Mutating a minibinder against a Halomicrobium DUF2249 protein

The binder covers a mostly helical surface on the DUF2249 domain-containing protein from Halomicrobium, where prolines and a tyrosine lie among histidines and charged side chains. Every structure and effect described here is predicted, and none comes from a measurement.

Target sequence: MPAETLDLREVPPPQRHPMIHEAFQTLDSGEALEIVNDHEPKPLFYEFQAEVEAFDAEGYSCEERDDGNYVARLPKA

Starting binder, 72 residues: NNNFAEGLSEEEKDAYLKILTAMFVFAKRQIREAKDPDSKKVRGYRAIAEILKPLLIQLAPDDGEFIAYLNQ

Folding the sequences together gives this model.
Amino acid sequence: MPAETLDLREVPPPQRHPMIHEAFQTLDSGEALEIVNDHEPKPLFYEFQAEVEAFDAEGYSCEERDDGNYVARLPKA
Amino acid sequence: NNNFAEGLSEEEKDAYLKILTAMFVFAKRQIREAKDPDSKKVRGYRAIAEILKPLLIQLAPDDGEFIAYLNQ
């Protein structure tokens, strides 16, 4: 169960990236951040994998909903 | 069309995206952590980041937040 869900679809693009990093930083170990977006966030995944030491890349997942939106799960180690 | 990503398979695009994003992140870290923002080292990493930016945009042209991140 995610500790927080961020729906980025209503957030202006320049604000999304800092918002995601801030939300992830506030998580406790073992929690996960869920993000909802209108596209698959592969660049975000690779950026987190390269930048964020506490990111559990092995637990990353992304699902496409029936409505074409994407829900990604970013676990904190 | 000078689109570097044109003609690449989805697997090739993904591999480039992974590698080039990591290089960009590393370059930005070197710039951010530098004691002297005007050093030759920092200017070099700024140049690397600028070279990588259009390639990354071509690999993920519909990812608005990533593009915004690249431009910061």

The binder's first helix runs along one target helix, with D14 at the target's K42, L17, K18 and T21 against its Y46, and V25, R29 and R32 at its E51. From a loop, the binder's D63 meets the target's H39, while E65, A68 and Y69 of the third helix cover the target's P14, R16 and H17. Each round makes a mutation in the best design so far, called the incumbent.

Round 1. Does R32A strengthen the binding of the binder to the target?

Prediction: No, binding stays about the same. Alanine gives up this first-helix position's salt bridge with the target's E51, and the binder's R29 loses its bridge to E51 too. The contacts do not explain why this costs so little. The starting design remains the incumbent.

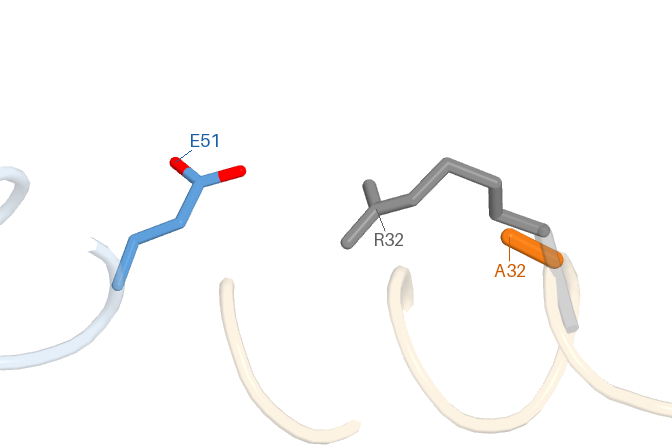
R32A beside the target's E51, with the old side chain gray, the new one orange and target residues blue. These views use one predicted model apiece and draw its polar contacts as dashes; some don't hold up in repeat predictions, and the text doesn't count them.

Round 2. Does the T21D variant lose or gain affinity relative to the incumbent?

Prediction: It loses a great deal. Threonine in the first helix rests against the target's Y46 and E47, whereas the aspartate variant cannot be placed reliably. A negative charge, partly buried beside E47, is a plausible cause.

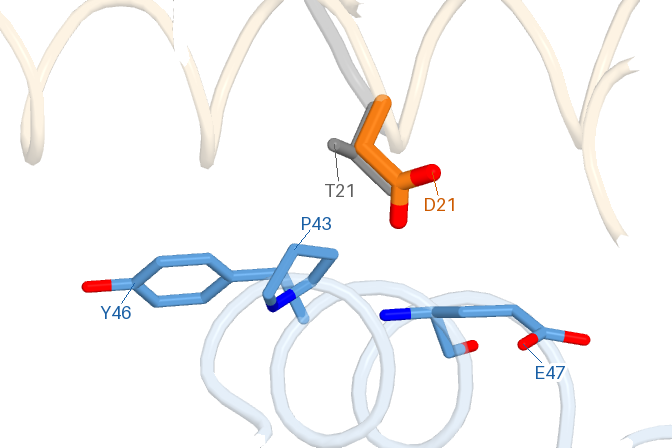
T21D laid onto the earlier pose, with the target's P43, Y46 and E47.

Round 3. Would D63M be a step backward for this binder?

Prediction: Yes, binding worsens. Methionine keeps the loop against the target's H39 and P43 but lacks the hydrogen bond to H39, and the binder's V25 loses touch with the target's A50. Nonpolar contact seems a poor substitute for that bond.

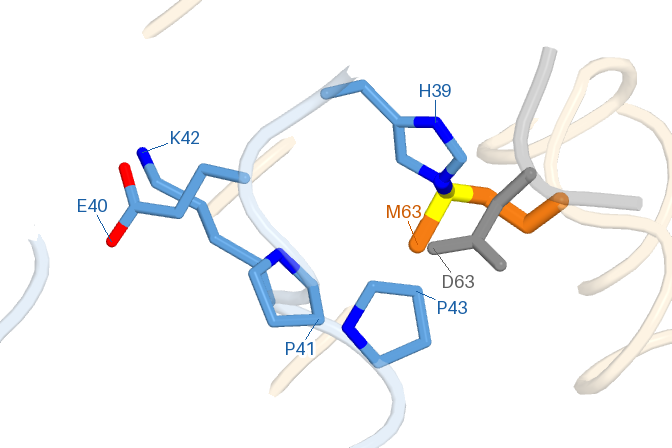
D63M with the target's H39 through P43.

Round 4. Does E65Q strengthen binding to the target?

Prediction: Yes, it strengthens binding, and E65Q is carried forward. Glutamate in the third helix forms a salt bridge with the target's R16 and hydrogen bonds to N37 and H39. Glutamine instead hydrogen bonds to R16 and lies against R16 and H39, while the binder's D63 leaves the target's P43. These contacts offer no obvious reason for a gain, though a neutral amide may be easier to bury than a carboxylate.

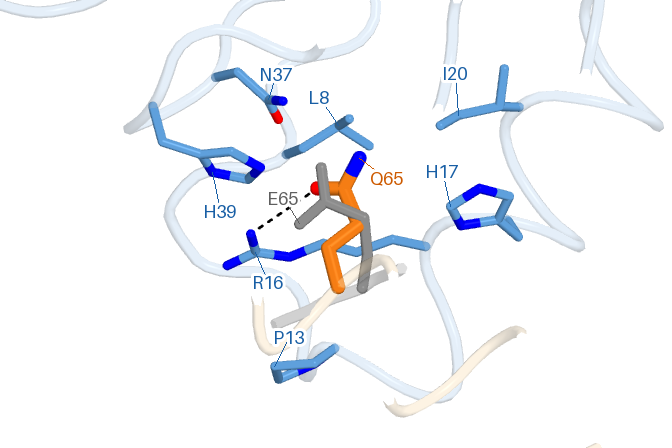
E65Q among target residues including R16, N37 and H39.

Round 5. Is affinity lost or gained with G64L?

Prediction: It is gained, and G64L joins the incumbent. Glycine only grazes the target's P13, whereas leucine settles against its ring. The benefit probably comes from covering this nonpolar surface, and replacing a flexible glycine may also steady the third helix.

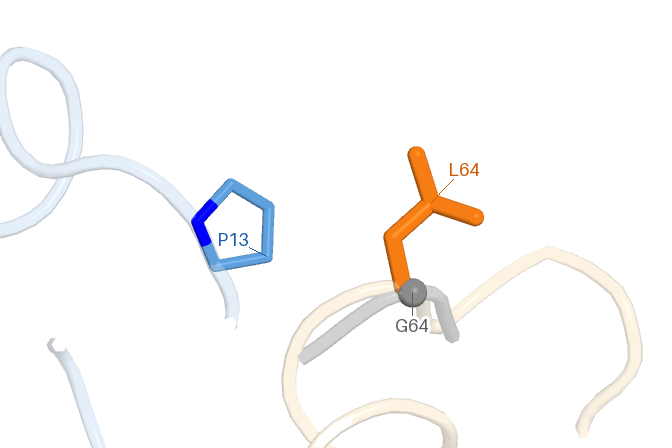
G64L beside the target's P13.

Round 6. Would Y69K set this binder back?

Prediction: Yes, binding worsens. Like tyrosine, lysine reaches from the third helix to the target's H17 and E47, and it adds a salt bridge with E47. The binder's Q65 also picks up the target's P13 and H17. In the first helix, however, V25 parts from the target's E47 and A50, and R29 loses its bridge to E51. Those losses, along with the missing ring, may outweigh the additions.

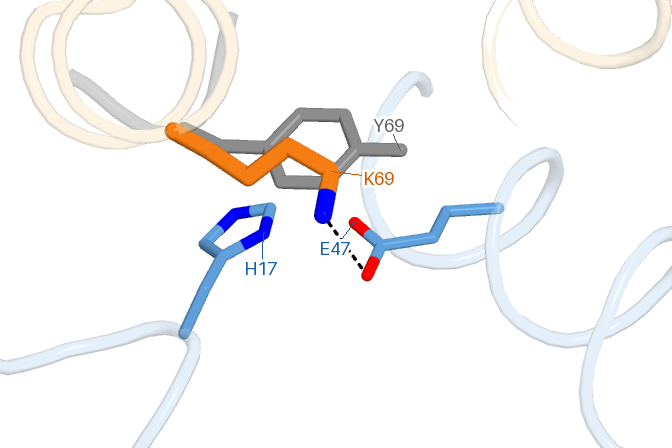
Y69K with the target's H17 and E47.

Round 7. Does Y69N make the binder hold more tightly?

Prediction: No, binding gets much weaker. Asparagine hydrogen bonds to the target's H17 and E47 but keeps tyrosine's packing only at H17. Binder residues D14 and V25 also stop resting against the target's K42 and A50, respectively. Together with Y69K, this suggests that the broad ring is worth more here than added polar bonds.

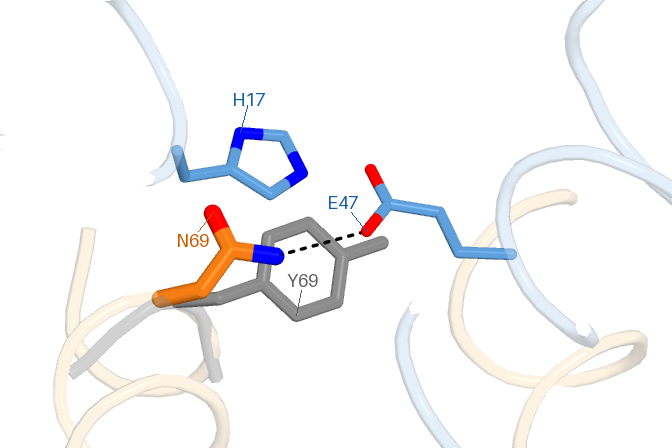
Y69N with the target's H17 and E47.

Round 8. Does the T21F variant lose or gain affinity?

Prediction: It loses heavily. Threonine's fit against the target's Y46 and E47 gives way to a complex too uncertain to interpret. Phenylalanine is probably too bulky, and since aspartate also fares badly, the site seems to suit something both small and uncharged.

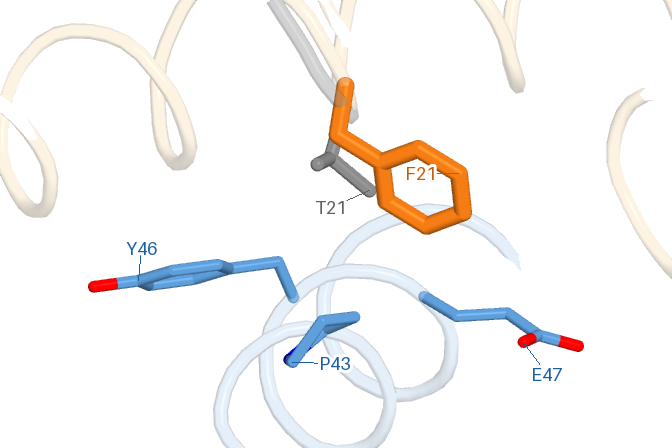
T21F laid onto the earlier pose, with the target's P43, Y46 and E47.

Round 9. Would R29L be a step backward?

Prediction: Yes, binding worsens sharply. Arginine in the first helix forms a salt bridge with the target's E51 and a hydrogen bond to the backbone of A50, while leucine merely leans on A50. The binder shifts, giving its L17 a contact with the target's K42 and its K18 and A22 new contacts with Y46. Its D14 loses K42 entirely, along with the hydrogen bond to Y46. The arginine may help hold the helix in register.

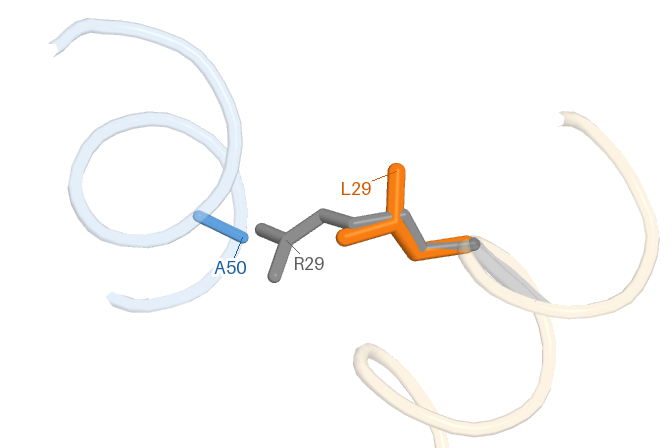
R29L beside the target's A50, with the old binder laid onto the new pose.

Round 10. Does D63N strengthen binding?

Prediction: No, binding gets weaker. Asparagine still touches the target's H39 but no longer hydrogen bonds to it. Because the two side chains are nearly the same size, the result points to the carboxylate as the histidine's preferred partner.

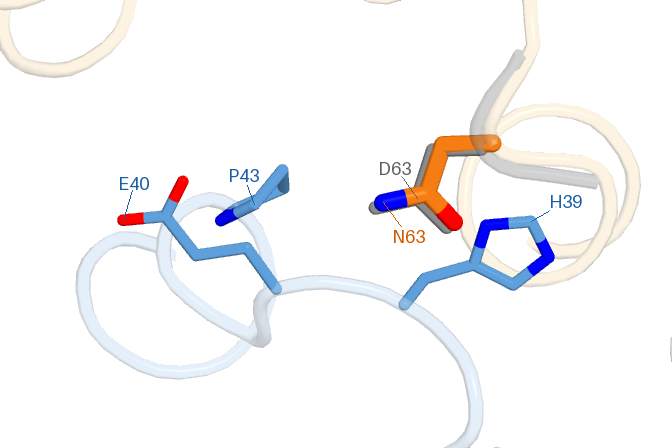
D63N with the target's H39, E40 and P43.

Round 11. Relative to the incumbent, does A60W lose or gain affinity?

Prediction: It gains affinity, and A60W is kept alongside G64L+E65Q. Alanine in the binder's loop hardly reaches the target's P43, but tryptophan spreads across E40, K42 and P43. The binder's L17 trades P43 for K42, and its D14 stops packing against K42 while keeping the salt bridge. The large ring probably helps by covering surface that alanine leaves open.

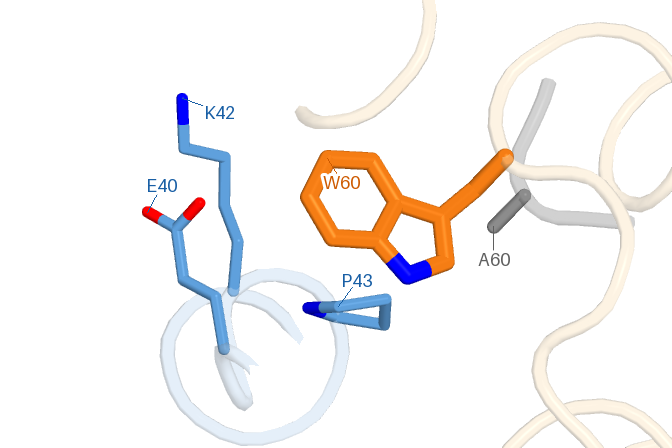
A60W with the target's E40, K42 and P43.

Round 12. Would Q65F be a setback for this binder?

Prediction: Yes, binding worsens greatly. In this incumbent, glutamine hydrogen bonds to the target's R16 and N37 and touches H39. Phenylalanine exchanges those interactions for packing against L8, R16, H17 and I20. The binder's D62 gains a backbone hydrogen bond to H39, but its D63 loses the bond there and its R29 loses its bonds to the target's E51. Wider packing apparently cannot repay the lost polar interactions.

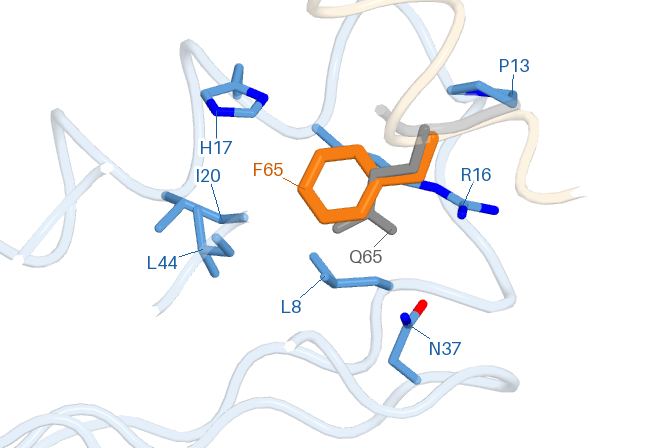
Q65F among target residues including L8, R16, H17, I20 and N37.

Round 13. Does R32A strengthen binding when made in the present incumbent?

Prediction: No, binding gets weaker. As in round 1, both R32 and R29 of the binder lose their salt bridges with the target's E51. The contacts do not show why the loss matters now, but a mutation that is neutral in one design evidently need not be neutral in another.

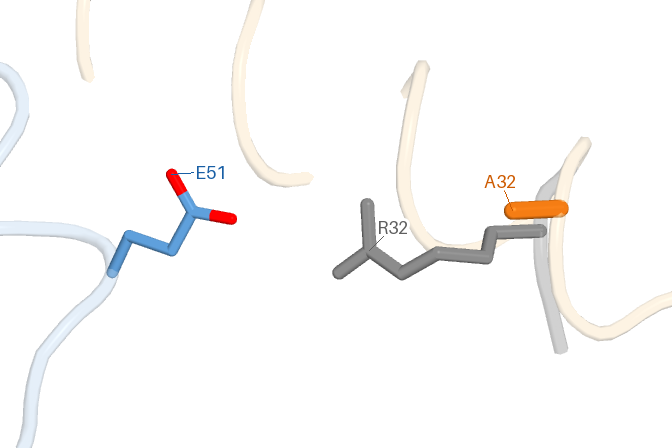
R32A beside the target's E51.

Round 14. Does the present incumbent lose or gain affinity with R29L?

Prediction: It loses affinity, though less severely than in round 9. Arginine now directs both its salt bridge and its backbone-binding hydrogen bond at the target's E51. Leucine touches E51 but can form neither, which probably accounts for the decline.

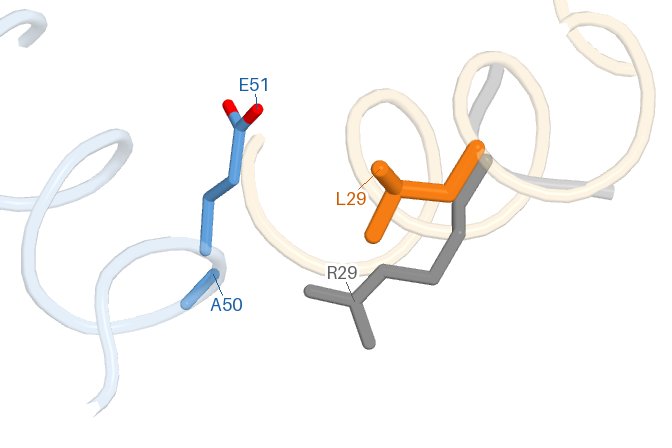
R29L with the target's A50 and E51.

Round 15. Would D63E be a step backward?

Prediction: Yes, a large one. Aspartate hydrogen bonds to the target's H39, whereas glutamate yields no dependable binding arrangement. The charge is unchanged, so the extra length may carry the carboxylate out of position.

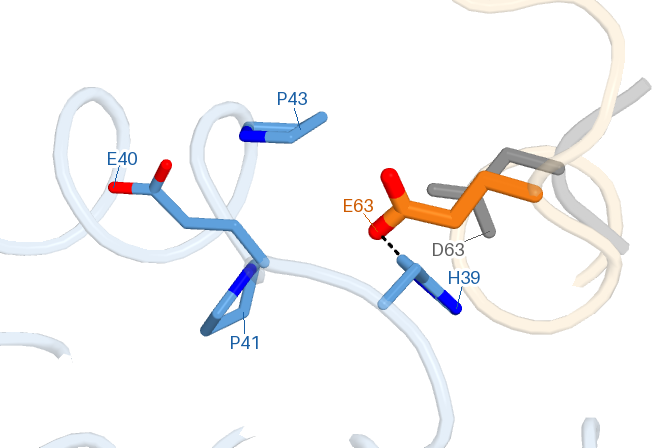
D63E with the target's H39, E40, P41 and P43.

Round 16. Does Q65N tighten the binder's hold on the target?

Prediction: No, binding gets much weaker. Asparagine preserves the hydrogen bonds to the target's R16 and N37 but loses contact with H39. The binder's D63 also loses its hydrogen bond to H39, as does its R29 to the backbone of the target's E51. Glutamine's longer reach may let these interactions coexist.

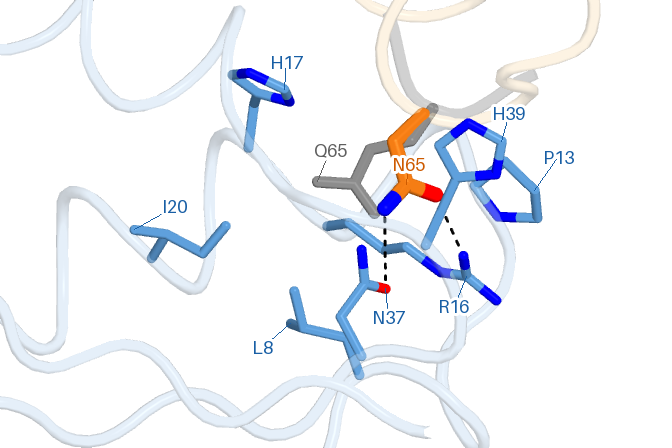
Q65N among target residues including R16, N37 and H39.

Round 17. Does V25K bring a loss or a gain in affinity?

Prediction: A large loss. Valine in the first helix nestles among the target's E47, A50 and E51. Lysine adds a salt bridge with E51 but leaves A50. The binder's R29 loses its bond to the E51 backbone, and its D14 switches its packing from the target's Y46 to K42. A compact nonpolar fit seems to matter more than matching the nearby charges.

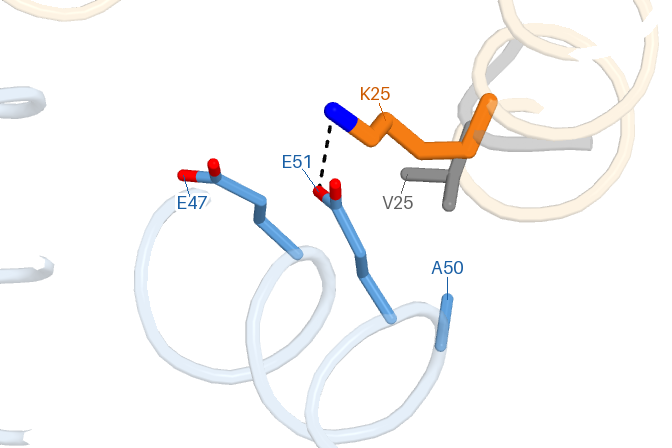
V25K with the target's E47, A50 and E51.

Round 18. Would D63N set the binder back now that it carries W60?

Prediction: Yes, binding worsens greatly, more than in round 10. The incumbent's aspartate bonds to the target's H39, but this variant's placement is too doubtful for its contacts to be read. The missing carboxylate is again the likely cause, though the larger penalty is unexplained.

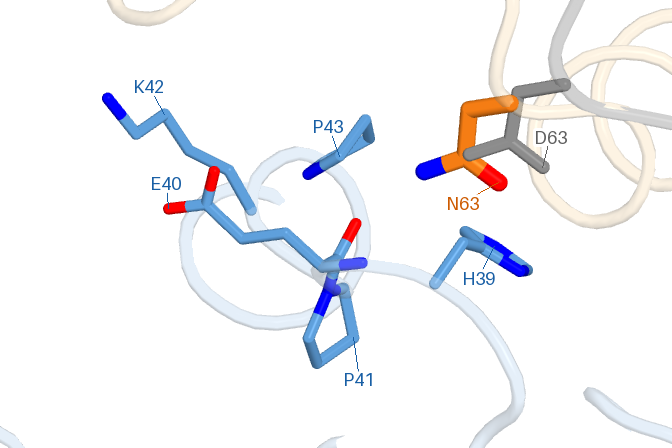
D63N laid onto the earlier pose, with the target's H39 through P43.

The best design overall is A60W+G64L+E65Q. It is predicted to bind far better than the starting binder, and its interface is modelled with confidence.

Final binder: NNNFAEGLSEEEKDAYLKILTAMFVFAKRQIREAKDPDSKKVRGYRAIAEILKPLLIQLWPDDLQFIAYLNQ

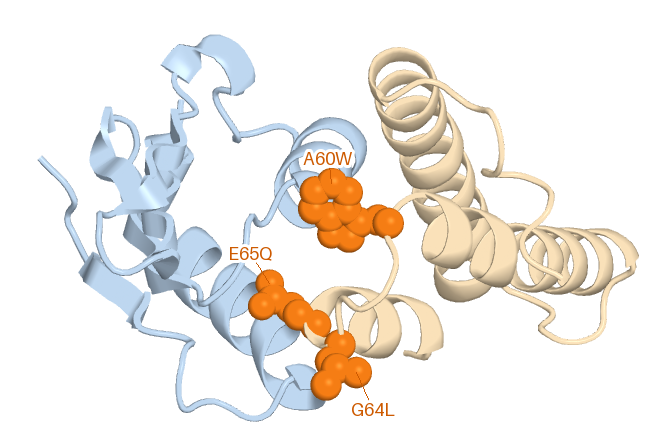
The final complex, with the target pale blue, the binder pale orange and the side chains of A60W+G64L+E65Q as orange spheres.

For this target, the predictions favor large hydrophobic side chains where the binder otherwise only skims a proline: tryptophan at binder position 60, over the target's P43 and its neighbors, and leucine at 64, against P13. Around the target's R16, N37 and H39, they favor precisely sized polar groups, with glutamine at 65 and aspartate at 63. They also favor keeping a small, uncharged threonine at 21 against the target's Y46, a compact valine at 25 by A50, a tyrosine ring at 69 across H17 and E47, and arginines at 29 and 32 facing E51. Binder residues D14, L17, K18, F66, A68 and Q72 also line the interface, but no round tests them.

The predictions argue against bulk or negative charge at 21, removing either arginine, and altering the length or chemistry of D63 or Q65. They likewise discourage giving up a well-packed side chain at 25 or 69 for a new salt bridge or hydrogen bond.